Side-chain replacements in a minibinder against SepF

The target was the cell division protein SepF from an unclassified Methanobrevibacter, and the starting design was a 65-residue minibinder.

Target sequence: MITPEQSFYEIVLIRPKTLDDINYMVDQILEEKNPIIVDLSFLEKESEANFKLAGDKIRQMRTKYGAQALLLTRSEDKNLIILSPRKVKLVNKG

Starting design: PSEEEMVEQIVQFLKRRGLLEPNGSGEDERRVRRAARLLVRQMREQAREEGRPDVGIRLKDVERR

The two are predicted to dock like this:
Amino acid sequence: MITPEQSFYEIVLIRPKTLDDINYMVDQILEEKNPIIVDLSFLEKESEANFKLAGDKIRQMRTKYGAQALLLTRSEDKNLIILSPRKVKLVNKG
Amino acid sequence: PSEEEMVEQIVQFLKRRGLLEPNGSGEDERRVRRAARLLVRQMREQAREEGRPDVGIRLKDVERR
């Protein structure tokens, strides 16, 4: 069974809650090369250790692998960022 | 799909998820639209380089807890 392939760039939204969610976030950038919208609010409120780990992973992806991070919005209930792999580069200078 | 159509897809997706207010702060919506436009523009440019000028975007939500 063969169907015509429809090609899309996928943009993933995730609100990490567990270590597995953080690993999924990293895999999307490093392995799948998909941009990702990440809401860090659950970790920020509920798990200081995992919030710090996620931040460390994001910093590592930026410094070692050329990923980009851009703040979308921050409020009491939301802490949204875009992470983009090096191949999909965000231009902050507009 | 046009750059603006893809930006609108991102914005409406966020609104449907409650992550951007439908009639909330214009400042937040403007910031989100600016960031979305930068991402979309980069993806469209890469698609042209790969010979795929009509590639669109698909948004996927993996969190349901």

The binder's strand paired with the target's backbone at Tyr9, Ile11 and Leu13. Its first helix and the following loop rested against target Ile11, Leu13 and Leu80, while its second helix ran from target Thr73 past Leu72, Leu70 and Ile82 to Tyr9 and Lys87. All structures and effects on binding described here were computed predictions, not measurements. Each variant was compared with the baseline, the best design up to that point.

The first variant, L14Y, replaced a leucine in the binder's first helix that grazed target Ile37. It was predicted to be a far weaker binder than the baseline. No reliable bound arrangement emerged, perhaps because a large ring with a polar tip did not fit this hydrophobic spot.

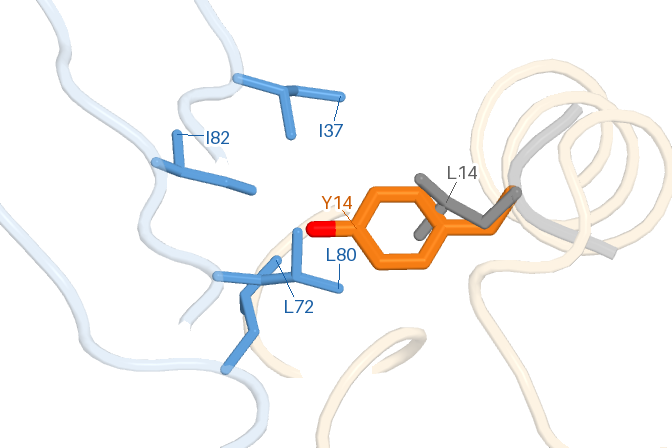
L14Y is shown with target Ile37, Leu72, Leu80 and Ile82, with the old side chain gray, the new one orange and target residues blue. Dashes in these pictures mark polar contacts in a single prediction; some don't hold up in repeat predictions, and the text doesn't count them.

A47P changed a second-helix alanine that touched target Tyr9 and hydrogen-bonded to it through the backbone. The modelled binder ended up binding worse. Proline lost the hydrogen bond and only brushed Tyr9. Lacking an amide hydrogen, it may also have distorted the helix.

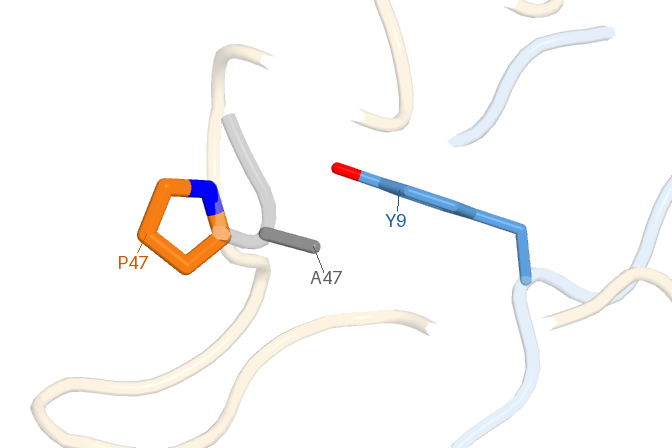
A47P is shown with target Tyr9, the old binder overlaid on the new pose.

A35T altered a second-helix alanine lying against target Leu70. The prediction classed it as affinity-neutral, and it was not kept. Threonine reached Leu72 as well and hydrogen-bonded to the backbone of target Leu71, but its poorer fit to helical geometry may have offset those gains.

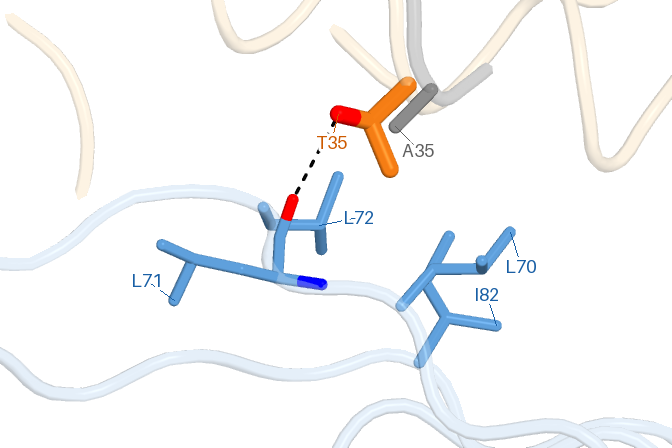
A35T is shown with target Leu70, Leu71, Leu72 and Ile82.

I57K put lysine in place of a strand isoleucine that leaned on target Ile11. In silico, affinity declined sharply relative to the baseline. The complex could not be modelled with confidence, plausibly because a charge had entered a hydrophobic contact.

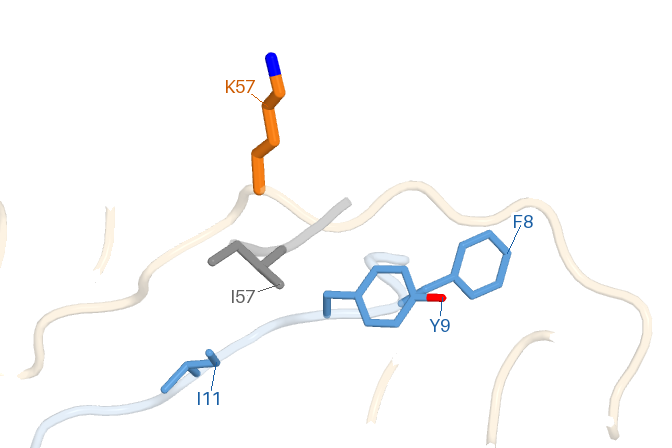
I57K is shown with target Phe8, Tyr9 and Ile11.

I57D gave the same Ile11-facing position the opposite charge. One would expect this variant to bind much more weakly than the baseline. Again no dependable pose was found. With both charges faring badly, the likely need was for a nonpolar side chain.

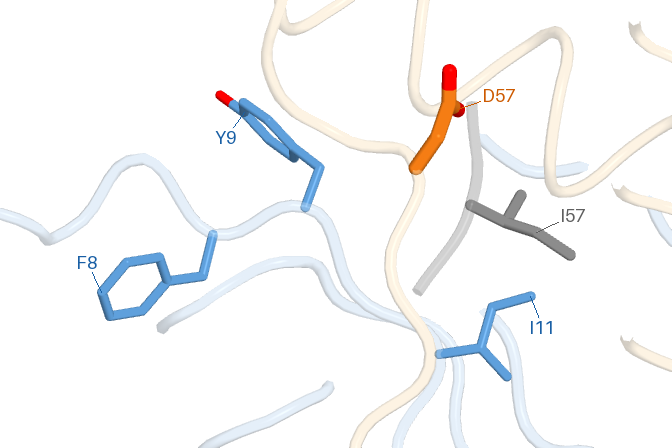
I57D is shown with target Phe8, Tyr9 and Ile11.

L14M/K60F changed the leucine near target Ile37 and a strand lysine whose backbone paired with target Ile11 and Leu13. This variant was predicted to be a weaker binder. Met14 touched target Leu72, and Phe60 kept the pairing while lying against target Glu10, but binder Asp28 lost its hydrogen bond to Thr73. An aromatic ring may have suited the acidic neighbour less than lysine did, though neither replacement was tested alone.

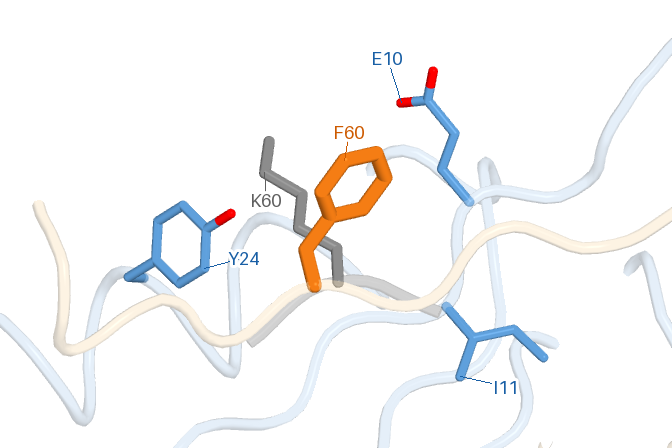
K60F is shown with target Glu10, Ile11 and Tyr24.

E50Q removed the charge from a second-helix glutamate that formed a salt bridge with target Lys87. The binder ended up with about the same computed affinity, and the baseline stayed. Glutamine only skimmed target Leu90, which binder Arg52 now contacted. The salt bridge apparently contributed little, as is common when water competes for exposed charges.

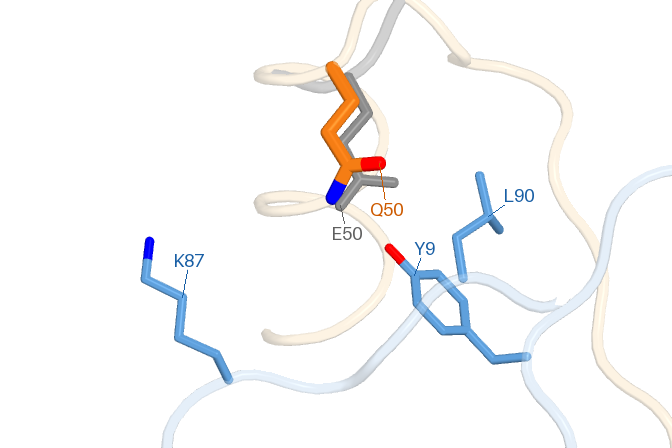
E50Q is shown with target Tyr9, Lys87 and Leu90.

L59K replaced the other strand leucine or isoleucine side chain resting on target Ile11. It was computed to be affinity-reducing. Lysine made only faint contact with Ile11, and a new salt bridge between binder Glu21 and target Lys78 did not compensate. As at position 57, hydrophobic cover seemed to matter.

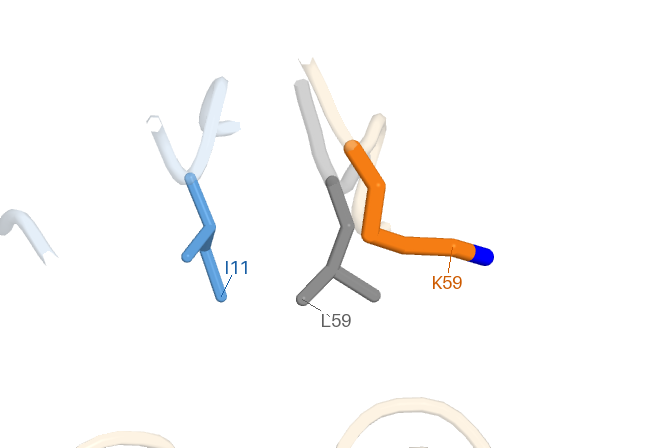
L59K is shown with target Ile11.

E63R reversed the charge of a glutamate just beyond the binder's strand, which had a salt bridge with target Lys17. In silico, affinity improved, and this variant became the baseline. Arginine formed a salt bridge with target Asp21 and lay along Ile14, while binder Asp61 gained contact with Leu13. The long side chain probably helped by offering both a matching charge and nonpolar surface.

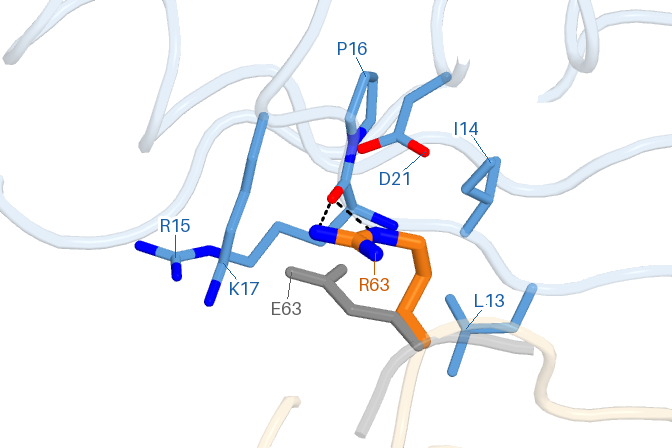
E63R is shown with target Leu13, Ile14, Arg15, Pro16, Lys17 and Asp21.

L14Q returned to binder Leu14, which in this baseline sat against target Ile37. One would expect the variant to bind far more weakly. It yielded no trustworthy pose. Glutamine is close to leucine in size, so this result and that of tyrosine together suggested that the site tolerated polar groups poorly.

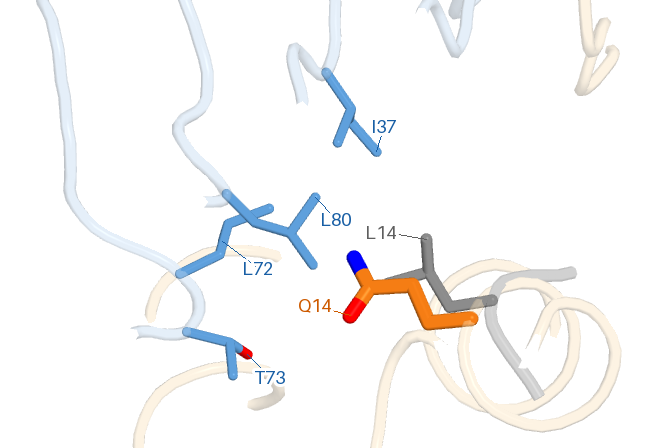
L14Q is shown with target Ile37, Leu72, Thr73 and Leu80.

Q46I/R52L changed a second-helix glutamine, which touched target Lys87 and Val88 and hydrogen-bonded to the Val88 backbone, and a loop arginine lying on target Leu90. The variant was predicted to be about as effective a binder as the baseline and was set aside. Ile46 retained both contacts without the hydrogen bond, and Leu52 just grazed target Tyr9. Contacts elsewhere were both gained and lost, so the added hydrophobicity seemed to bring no net benefit.

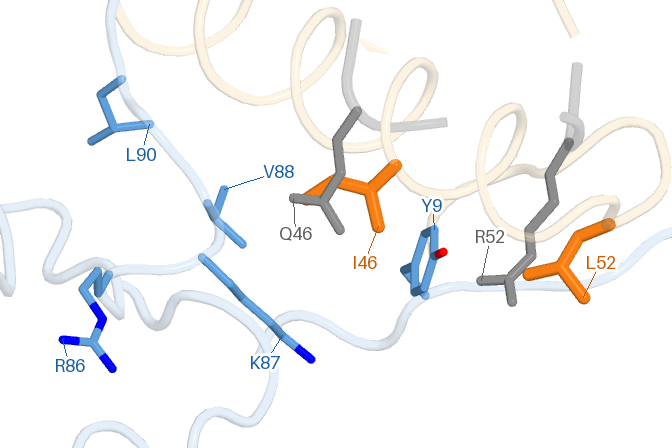
Q46I/R52L is shown with target Tyr9, Arg86, Lys87, Val88 and Leu90.

L38H/M43F altered two second-helix residues, a leucine against target Leu70 and a methionine that touched target Tyr9 and made a backbone hydrogen bond to it. The modelled binder ended up binding worse. His38 left Leu70 and only brushed target Leu90 and Val91. Phe43 contacted Tyr9, Ile11 and Pro35 but lacked the hydrogen bond. Either the polar histidine or the bulky phenylalanine could have been responsible.

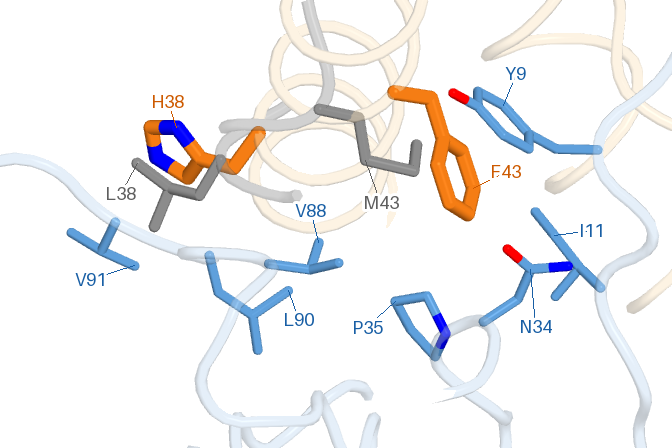
L38H/M43F is shown with target Tyr9, Ile11, Asn34, Pro35, Val88, Leu90 and Val91.

R17I/A35L replaced a first-helix arginine resting on target Leu13 and the alanine beside target Leu70. The prediction marked it as strongly affinity-reducing. Ile17 scarcely reached Leu13. Leu35 touched both Leu70 and Leu72, yet binder Ile10, Leu14 and Arg31 lost contacts. Leucine may have wedged the helices away where the smaller threonine had been tolerated, but the loss of arginine could also have contributed.

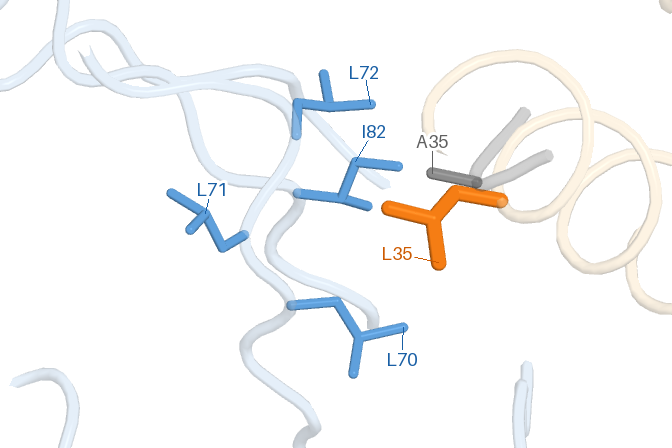
A35L is shown with target Leu70, Leu71, Leu72 and Ile82.

A47Y enlarged the binder alanine that sat against target Tyr9. In silico, affinity fell below that of the baseline. The new tyrosine kept the contact and hydrogen-bonded to the backbone of target Ser7 and Tyr9, but binder Gln46 lost its bond to Val88, and Val55 lost contact with Tyr9 and Leu90. Taken with the proline result, this suggested a preference for a small, helix-friendly residue.

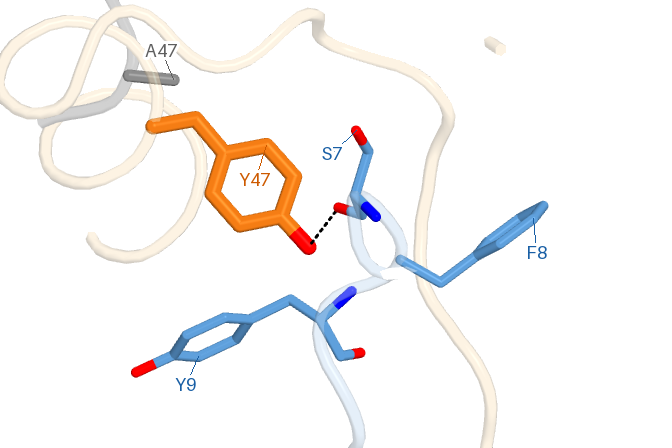
A47Y is shown with target Ser7, Phe8 and Tyr9.

V62R changed a valine just past the binder's strand that touched target Val12 and Tyr24 and paired with the Leu13 backbone. One would expect this variant to bind more tightly, and it became the baseline. Arginine kept the pairing and the Val12 contact, though not the contact with Tyr24. Nearby, binder Lys60 gained a salt bridge with target Glu10, and Arg63 settled against Leu13. The benefit may therefore have come through these neighbours.

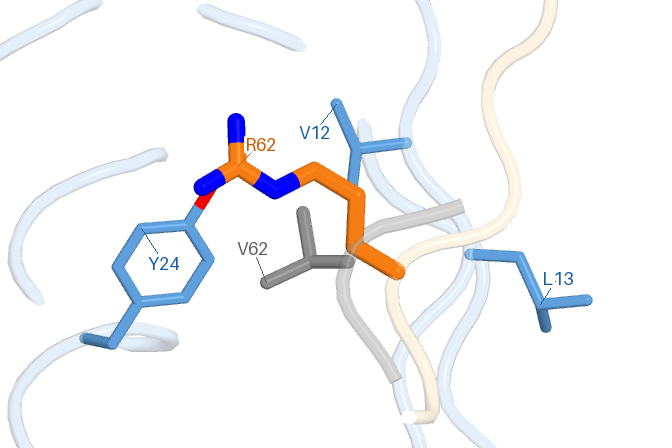
V62R is shown with target Val12, Leu13 and Tyr24.

M43L/V55A replaced the binder methionine at target Tyr9 and a loop valine that touched target Ser7, Tyr9 and Leu90. The variant was predicted to be a stronger binder and was carried forward. Leu43 preserved the interactions with Tyr9 and added target Val88, while Ala55 touched only Ser7. Binder Gln42 gained a hydrogen bond to Ser84, and the backbone of Ala47 gained one to Tyr9. The pair may have let the helix seat more closely, though their separate effects were unknown.

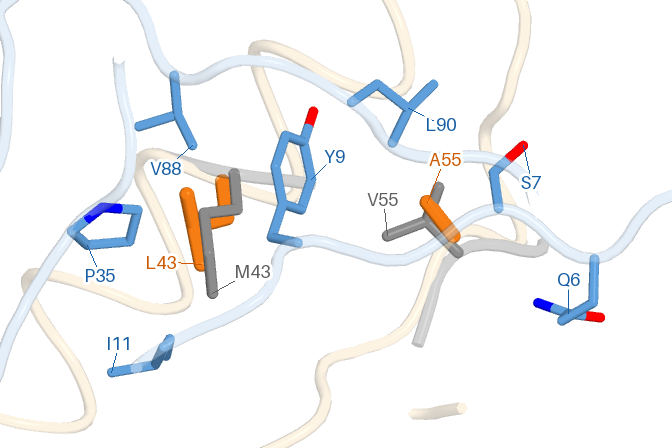
M43L/V55A is shown with target Gln6, Ser7, Tyr9, Ile11, Pro35, Val88 and Leu90.

D61E lengthened a strand aspartate that made only glancing contact with target Leu13. The binder ended up with a lower computed affinity. Glutamate lay more fully against Leu13, but binder Arg63 lost contact with target Leu13, Ile14 and Arg15. That disturbance probably outweighed the gains, which included a salt bridge from binder Arg64 to target Asp21.

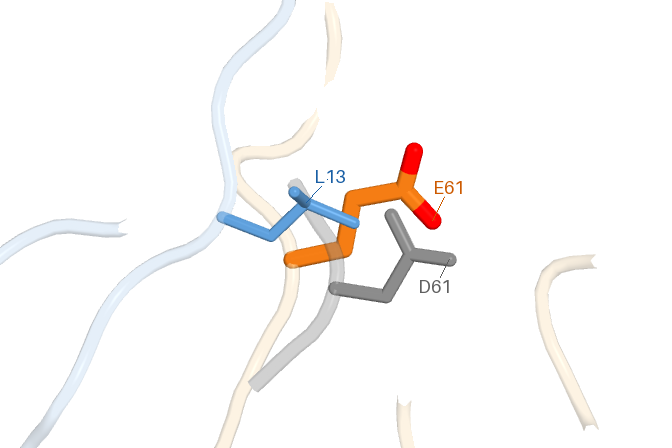
D61E is shown with target Leu13.

The best design overall carried M43L/V55A/V62R/E63R. It was predicted to bind far better than the starting design, with a confidently modelled interface.

Final design: PSEEEMVEQIVQFLKRRGLLEPNGSGEDERRVRRAARLLVRQLREQAREEGRPDAGIRLKDRRRR

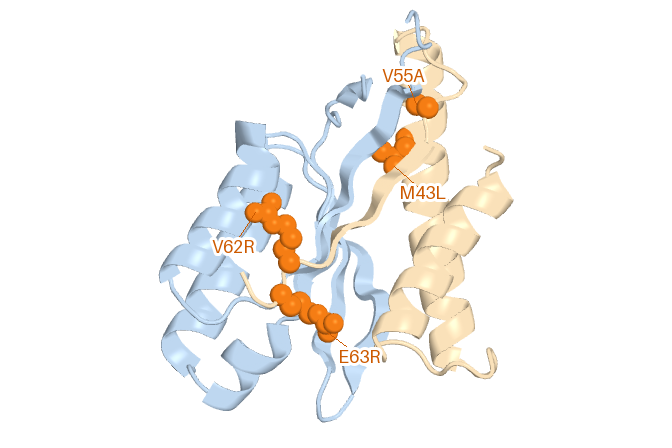
The whole final complex is shown with the target pale blue, the binder pale orange and the side chains that differ from the start as orange spheres.

Against this target, the predictions favored a binder strand paired with the backbone from target Ser7 to Leu13 and supported by hydrophobic side chains: Ile57 and Leu59 over target Ile11, and Leu14 near target Ile37. Along the outer part of the strand and just beyond it, they favored long, basic residues. In the final model, binder Lys60 met target Glu10, Arg62 touched Val12 and hydrogen-bonded to Tyr24, and Arg63 lay along Leu13, Ile14 and Arg15, with the short Asp61 preferred between them.

On the second helix, the predictions favored alanine at position 47 beside target Tyr9, and accepted alanine or threonine at position 35 beside Leu70. Leu43 was favored together with Ala55, whereas the salt bridge from binder Glu50 appeared dispensable. The replacements to avoid were charges at positions 57 and 59, polar groups at 14, and proline or a large ring at 47. Several variants that gained contacts at the replaced residue lost others nearby and were predicted to bind worse, so the favored side chains were those that also suited the surrounding interface.